# Designing a minibinder against a barstar family protein

A phenylalanine on an accessible β-strand, with acidic helices nearby, marked the site studied on this barstar family protein from Rhodanobacteraceae. The starting design was a 64-residue minibinder.

Target sequence: MNSLLDIDLNAAASNGVFFVTQDDIAALHRKAQSTSLRTLPIDLHACTDKASLLRHLDDALHFPASFGGNWDALSDSLRDLSWLGSEGYLLLIMHAETLREADEAEFDIFMGILDEAAESWRAANVPFFACIALPESAADEADA

Starting binder sequence: MEPRRFRIILRAKSDKLRRLFSKFIKFLKDADFEVSEDGVIMLYVSRPELRIFLRFFSLIFLRR

Modelled complex:
């Protein structure tokens, strides 16, 4: 079972936003250990609105004190990341379904910002992968 | 040149789930997908189709 993700974490051409299983998050973390990527876990547990999302991201990504706390500031920060001192980035985003269920419009804006950041880094030839864990599938239990 | 696409990677452990995905994928007008021999499904969807998929996923996989 070696074709799980087939993501080349060393290639900026592969940059993007990915939706994966919880088990795949652990596999991506292990795969990234053989790379120079900065791996950044982001736990959005109990995150239900824009303000909470921005606080979680600020904490997880260690934004500078100048972070303005709005969508434009988030977009600018995700295209910068210079304070992290890395040549590539792997965001492991967990429990995002709480925000999507509570505020689908803000979730959609967040997805667009991640996608635009991934494209910006691809143009700069810097690896950037935003991997979002899907909730544990109830469908496996439904077949039981 | 290629349209930007979100990638959704799923493990469909049963034939029921695979058939359900096959029906749902036909509903998505601009999506591409691959199925590996070990049952991994990779969907390539636009942003509007991602929203449709996530609503569908909630209805089918996350029992309310």
């Amino acid at each position: 079972m070696n074709s799980l993700l087939d993501i080349d974490l060393n290639a900026a051409a592969s940059n993007g936003v990915f939706f994966v299983t919880q088990d795949d998050i652990a596999a991506l973390h292990r795969k990234a250990q053989s790379t120079s990527l900065r791996t950044l876990p982001i736990d959005l547990h109990a995150c239900t609105d824009k303000a909470s999302l921005l606080r979680h991201l600020d904490d997880a990504l260690h934004f500078p004190a100048s972070f303005g706390g709005n969508w434009d500031a988030l977009s600018d920060s995700l295209r910068d990341l210079s304070w992290l001192g890395s040549e590539g980035y792997l965001l492991l985003i967990m429990h995002a379904e709480t925000l999507r269920e509570a505020d689908e419009a803000e979730f959609d804006i967040f997805m667009g910002i991640l996608d635009e950041a991934a494209e910006s880094w691809r143009a700069a030839n810097v690896p950037f992968f935003a991997c979002i864990a899907l909730p544990e599938s109830a469908a496996d239990e439904a077949d039981a | 040149m290629e349209p930007r696409r979100f990638r959704i990677i799923l493990r469909a452990k049963s034939d029921k789930l695979r058939r359900l995905f096959s029906k749902f994928i036909k509903f998505l007008k601009d999506a591409d997908f691959e199925v590996s021999e070990d049952g991994v499904i990779m969907l390539y969807v636009s942003r509007p189709e991602l929203r449709i998929f996530l609503r569908f996923f909630s209805l089918i996989f996350l029992r309310r």

All structures and outcomes were computed from modelled interfaces, and none was measured.

The binder's first strand paired with the target's strand at Val17 and Phe19, while its second helix lay across the target's Phe19, Phe107 and neighbouring charged residues. Each variant was made from the running best, initially the starting design, and compared with it.

## The second helix and surrounding positions

The first substitution, Phe57 to Tyr, changed a second-helix ring that rested on the target's Leu134 and Pro135. Predicted binding was sharply reduced, and no reliable pose emerged. The added hydroxyl may have been hard to accommodate in this design, but there were no contacts to confirm that.

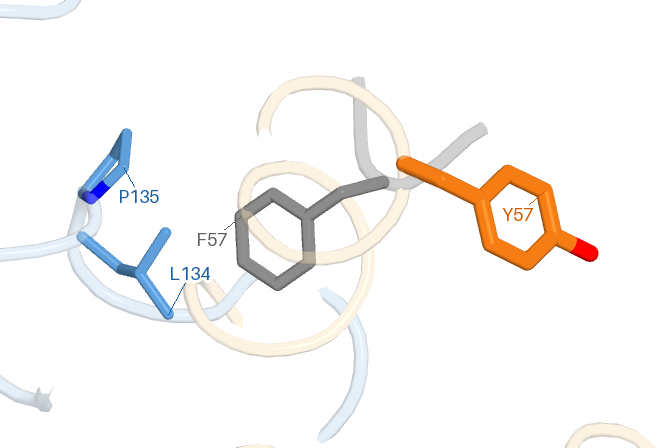
Phe57 to Tyr, overlaid on the earlier pose near the target's Leu134 and Pro135, with the old side chain gray, the new one orange and target residues blue. Throughout, dashed lines are the polar contacts of just the one model drawn; the text counts only contacts that most of the models share.

Asp38 to Trp was paired with Arg47 to His. The loop aspartate had touched the target's Met1, while the helical arginine had met Gly112 and held Asp108 by a salt bridge and a backbone hydrogen bond. Computed binding went down steeply. The model could not place the variant with confidence, and neither substitution could be blamed alone.

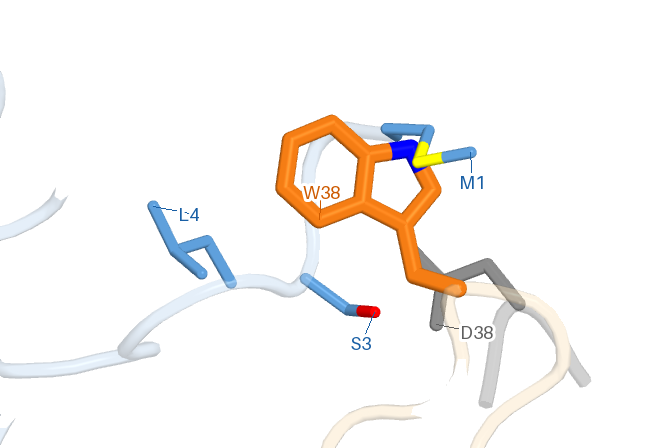
Asp38 to Trp, overlaid on the earlier pose near the target's Met1, Ser3 and Leu4.

Leu54 to Phe enlarged a helical side chain nestled against the target's Phe19, Arg100 and Phe107. By the model, this variant was far less likely to bind. Its pose was uncertain, but a rigid ring plausibly overfilled a space that suited leucine.

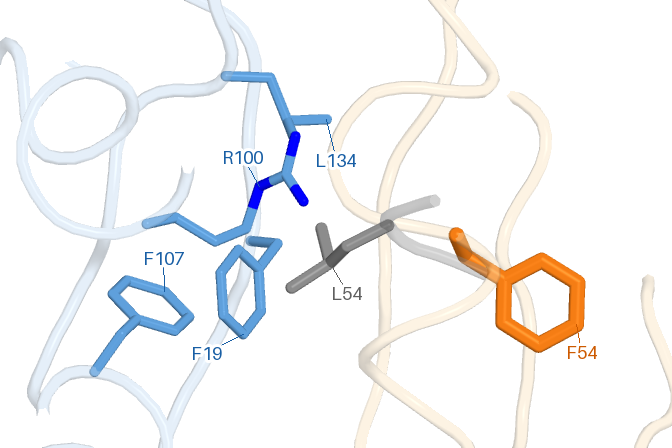
Leu54 to Phe, overlaid on the earlier pose among the target's Phe19, Arg100, Phe107 and Leu134.

Lys16 to Tyr came with Phe61 to Leu. The first-helix lysine had no stable partner, whereas Phe61 lay against the target's Ala139 and made backbone hydrogen bonds to it and Ala138. Predicted binding was greatly reduced, without a dependable pose. Leucine can make the same backbone bonds, so lost ring packing or the change at position 16 seemed likelier causes.

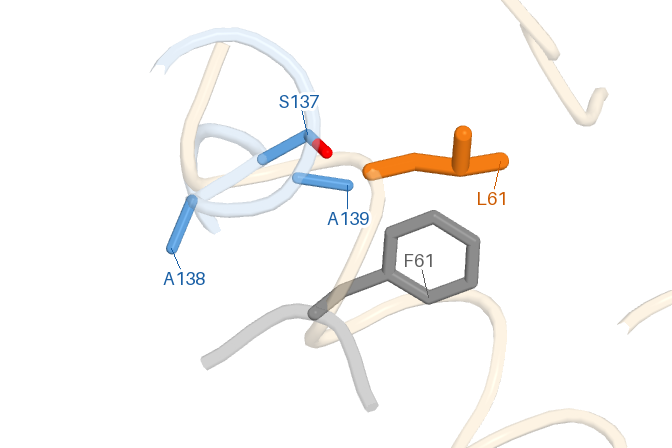
Phe61 to Leu, overlaid on the earlier pose beside the target's Ser137, Ala138 and Ala139.

Leu10 to Glu and Leu17 to Pro replaced residues that only grazed the target's Leu134 and Asp140, respectively. Computed binding fell heavily, and no convincing complex formed. A charge on the strand or a proline in the first helix could each have disturbed the binder's own fold.

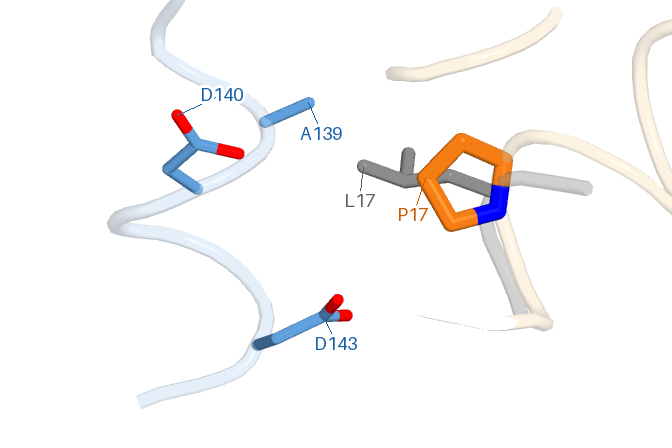
Leu17 to Pro, overlaid on the earlier pose near the target's Ala139, Asp140 and Asp143.

Lys16 to His was tested alone, at a position with no lasting target contact. The variant was much less likely to bind, by the model, and had no trustworthy pose. Contacts did not explain this, although both replacements of Lys16 removed positive charge from a binder facing an acidic target.

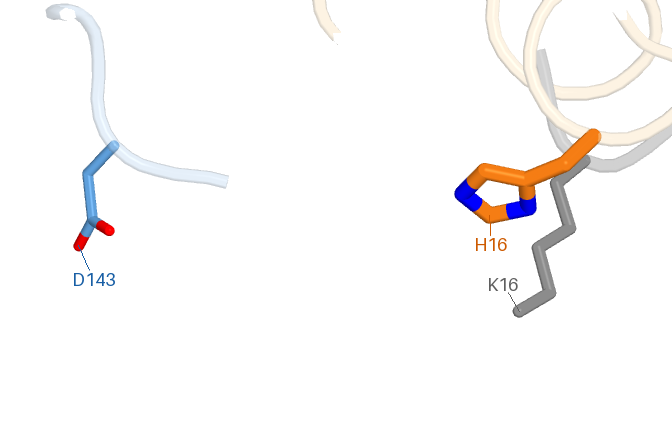
Lys16 to His, shown with the target's Asp143.

Arg63 to Gln altered a tail residue that brushed the target's Ala138. Predicted binding was again much reduced, with the pose unresolved. So light a contact hardly explained the loss, though weaker attraction to the acidic surface might have contributed.

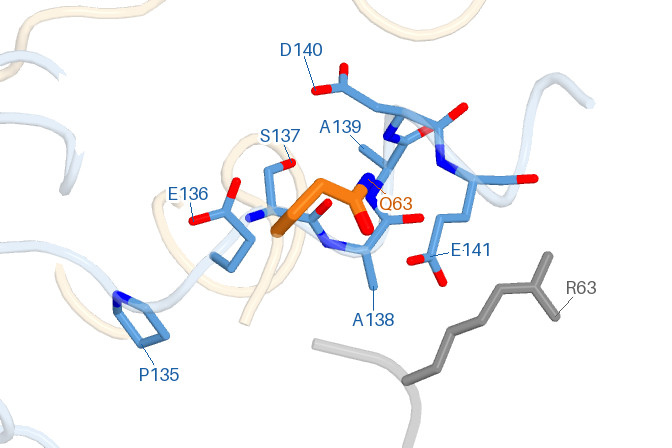
Arg63 to Gln, overlaid on the earlier pose along the target's Pro135 to Glu141.

## The face toward the target's helices

Arg47 to Leu gave up the arginine's contacts with the target's Asp108 and Gly112, and was accompanied by Arg64 to Lys at the unengaged C-terminus. Computed binding went up greatly, and the variant became the running best. Leu47 settled against the target's Met111, and the binder's Arg5 gained a salt bridge to the target's Glu119. Lys64 remained free. Nonpolar packing on methionine was a plausible source of the gain, although the substitutions were not separated.

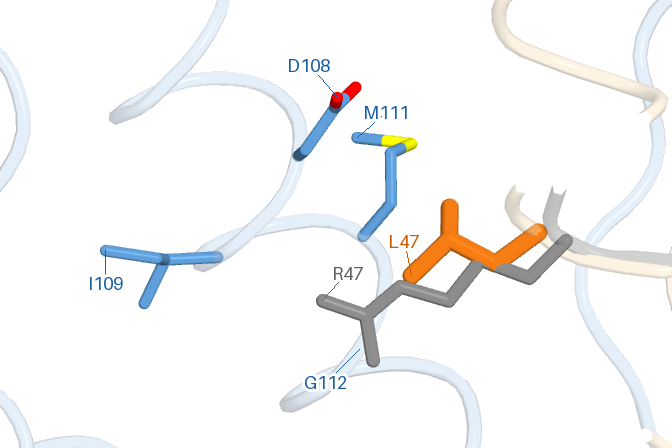
Arg47 to Leu, shown with the target's Asp108, Ile109, Met111 and Gly112.

Ser58 to Asp changed a helical residue that hydrogen-bonded to the target's Arg100. Predicted binding was improved, and the substitution was carried forward. Asp58 formed a salt bridge with that arginine, which apparently outweighed repulsion from the target's nearby Glu101.

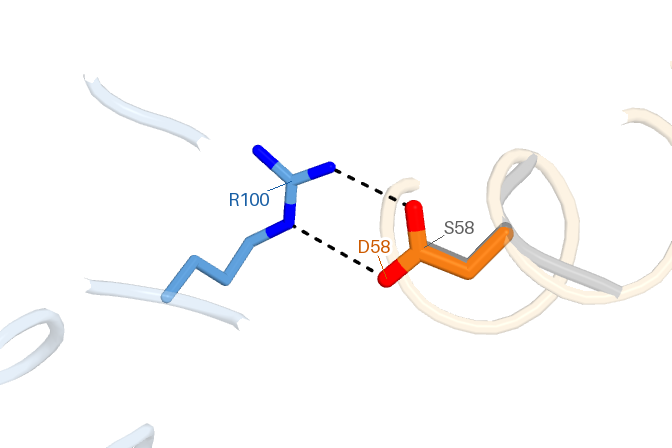
Ser58 to Asp, shown with the target's Arg100.

Phe57 to Tyr was then tried in this new background, where the ring still lay on the target's Leu134 and Pro135. Predicted binding was essentially unchanged, so phenylalanine stayed. Tyrosine kept the packing and added a hydrogen bond to the Pro135 backbone. The binder's Leu62 reached the target's Glu101, and Asp58 was no longer close to that glutamate. The new bond perhaps only repaid the cost of taking the hydroxyl out of water. The contrast with the first variant suggested that tolerance depended on the rest of the interface.

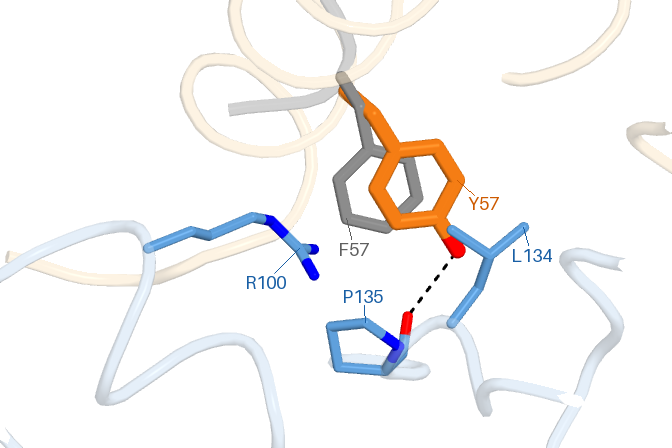
Phe57 to Tyr, shown with the target's Arg100, Leu134 and Pro135.

## The paired strand and its surroundings

Phe6 to Leu and Ile8 to Thr were made together on the first strand. Phe6 had covered the target's Val17, Met111 and Asp115, and Ile8 had leaned on Phe19. The model judged the variant far less likely to bind and found no secure pose. Both substitutions shrank nonpolar side chains, probably leaving this hydrophobic patch poorly covered.

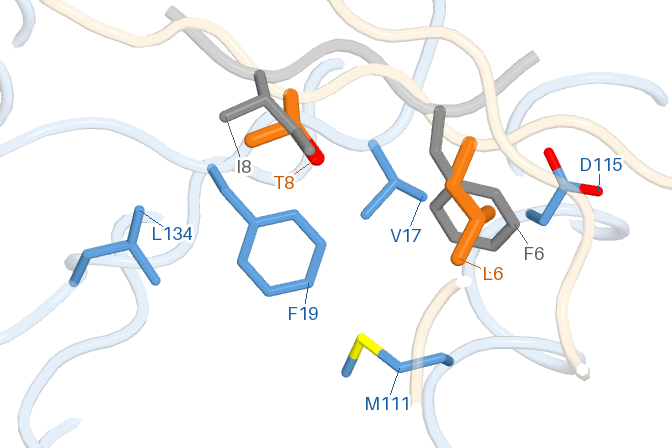
Phe6 to Leu and Ile8 to Thr, shown with the target's Val17, Phe19, Met111, Asp115 and Leu134.

Arg7 to Asn was combined with Arg11 to Pro. Arg7 had paired with the target's Val17 and Phe19, touched Phe18 and hydrogen-bonded to the backbone of Ser14 and Asn15. Arg11, in the following loop, had a salt bridge to the target's Asp24. Computed binding went up, and both substitutions entered the running best. Asn7 kept the strand pairing and Phe18 contact but now directed its side-chain hydrogen bond to the Val17 backbone. Pro11 rested on the target's Thr21, and the binder's Arg5 gained packing on the target's Asp115. A short polar side chain and a stiffer loop may have steadied the strand, though their shares were unknown.

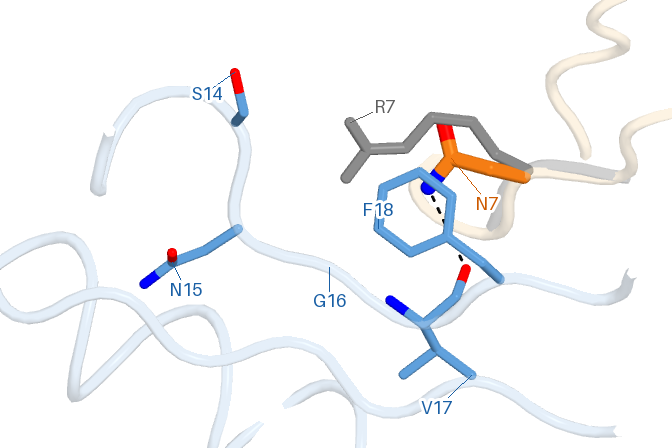
Arg7 to Asn, shown with the target's Ser14 to Phe18.

Asp15 to Lys, at a first-helix position without a stable contact, was joined to Phe57 to Tyr over the target's Leu134 and Pro135. Predicted binding was reduced. Lys15 reached the target's Asp143, Tyr57 again bonded to the Pro135 backbone, and the binder's Leu62 also touched that proline. However, the binder's Ile8 lost the target's Phe19, and peripheral gains may not have compensated for this central loss.

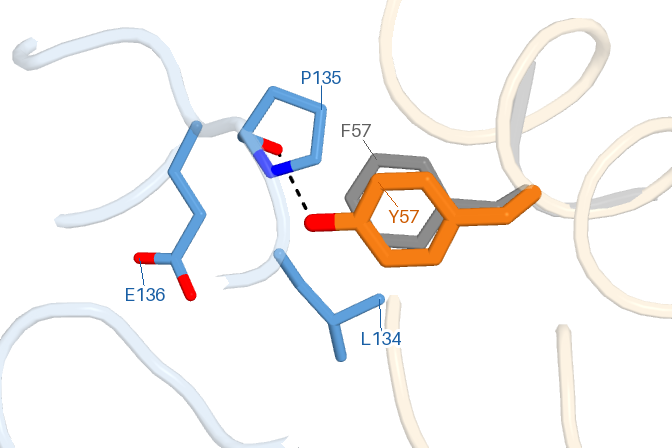
Phe57 to Tyr, shown with the target's Leu134, Pro135 and Glu136.

Arg5 to Met removed salt bridges to the target's Asp115 and Glu119, while the accompanying Asp30 to Asn changed a loop residue with no regular partner. Computed binding dropped sharply. The pose shifted, Met5 scarcely reached Asp115, and Asn30 stayed unengaged. Loss of the charged anchor was the likelier cause, though it was not tested alone.

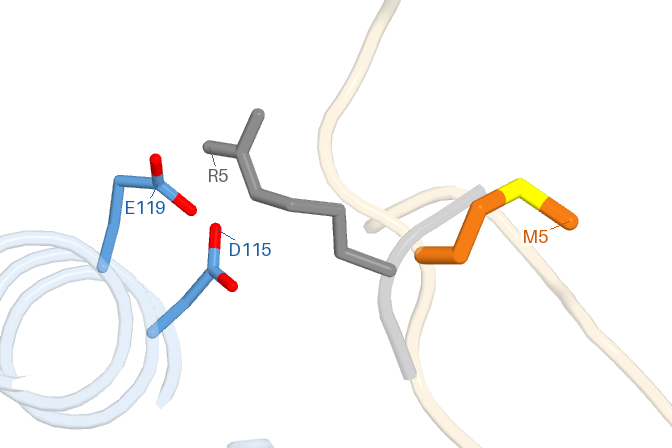
Arg5 to Met, shown with the target's Asp115 and Glu119.

Ala12 to Val and Asp15 to Lys involved two residues that made no steady contact with the target. By the model, the variant was much less likely to bind. Neither new side chain found a partner, and the binder's Ile8 again left the target's Phe19. That both Lys15 variants lost this contact hinted at an indirect effect on the strand, but did not prove one.

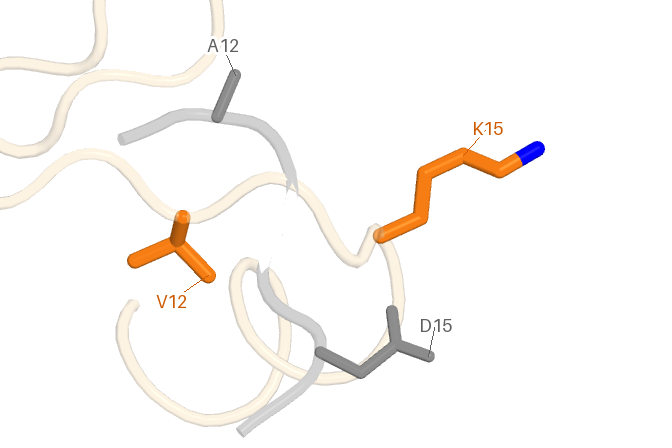
Ala12 to Val and Asp15 to Lys, with the old binder overlaid on the new pose and no target residue near enough to draw.

## The hydrophobic face of the second helix

Leu47 to His replaced the leucine lying on the target's Met111. Predicted binding was strongly reduced, even though histidine still touched Met111, packed against the target's Asp108 and hydrogen-bonded to its backbone. Together with the earlier arginine, this suggested that the position favored an aliphatic side chain over polar bonding.

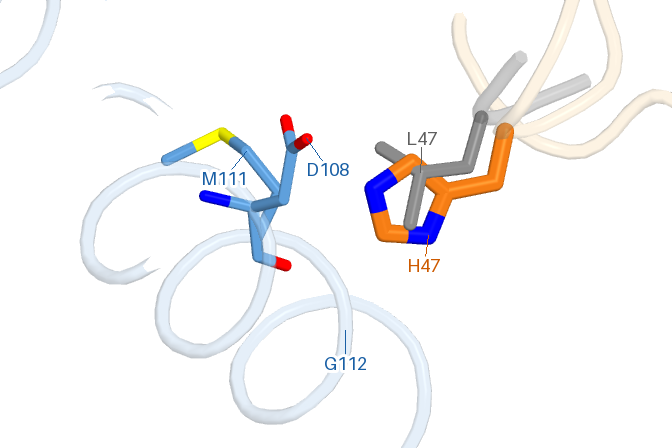
Leu47 to His, shown with the target's Asp108, Met111 and Gly112.

Asp38 to Glu, at a loop position by then without a steady contact, was paired with Leu54 to Phe against the target's Phe19, Arg100 and Phe107. Computed binding went down by a wide margin. Glu38 just reached the target's Asn2, while Phe54 kept the leucine's partners and, like the binder's Leu10, now packed on the target's Leu134. But the pose shifted, and the binder's Leu47 lost the target's Met111. The larger ring probably displaced the helix, consistent with its poor result when tried alone.

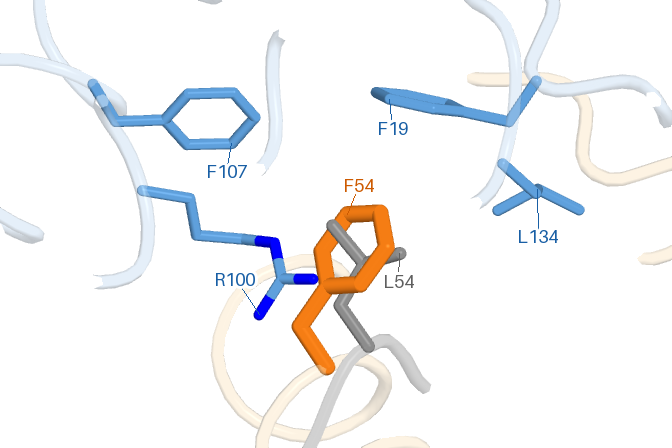
Leu54 to Phe, shown with the target's Phe19, Arg100, Phe107 and Leu134.

## The interface as a whole

The best design overall carried Arg7 to Asn, Arg11 to Pro, Arg47 to Leu, Ser58 to Asp and Arg64 to Lys. Its modelled interface was confident, and it was predicted to be far more likely to bind than the starting design.

Final binder sequence: MEPRRFNIILPAKSDKLRRLFSKFIKFLKDADFEVSEDGVIMLYVSLPELRIFLRFFDLIFLRK

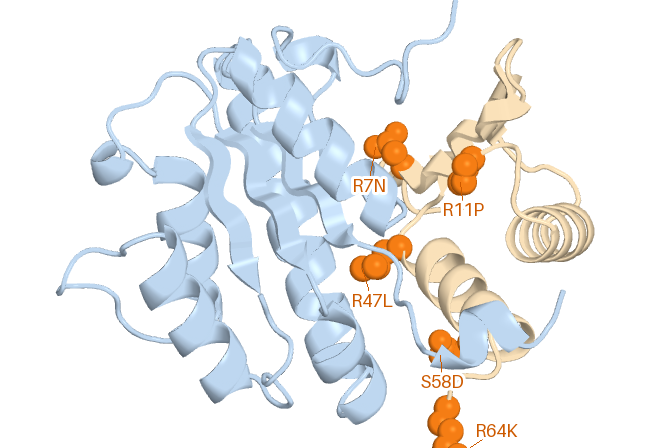
The final complex, with the target pale blue, the binder pale orange and side chains that differ from the start as orange spheres.

The predictions favored a strand paired with the target's Val17 and Phe19, backed by well-fitted nonpolar side chains. On the binder, these were Phe6 over Val17 and Met111, Ile8 on Phe19, Ile9 on Phe18 and Val20, Leu47 on Met111, and Leu50 and Leu54 around Phe19. An aromatic ring at position 57 covered the target's Leu134 and Pro135, with no predicted advantage for tyrosine. Asn7 and Pro11 were favored as a pair.

Around this core, the favored design matched charges locally. The binder's Arg5 met the target's Asp115 and Glu119, Arg51 met Asp108, Arg55 met Glu104, and Arg63 met Glu97 and Glu101, while the binder's Asp58 answered the target's Arg100.

The predictions argued against polar residues at binder position 47, a bulky ring at 54, shrinking 6 and 8 together, and removing the charge at 5, 16 or 63, although the evidence at 5 came from a paired substitution. Extra contacts were no guarantee of better predicted binding, especially when they cost packing on the target's Phe19 or Met111.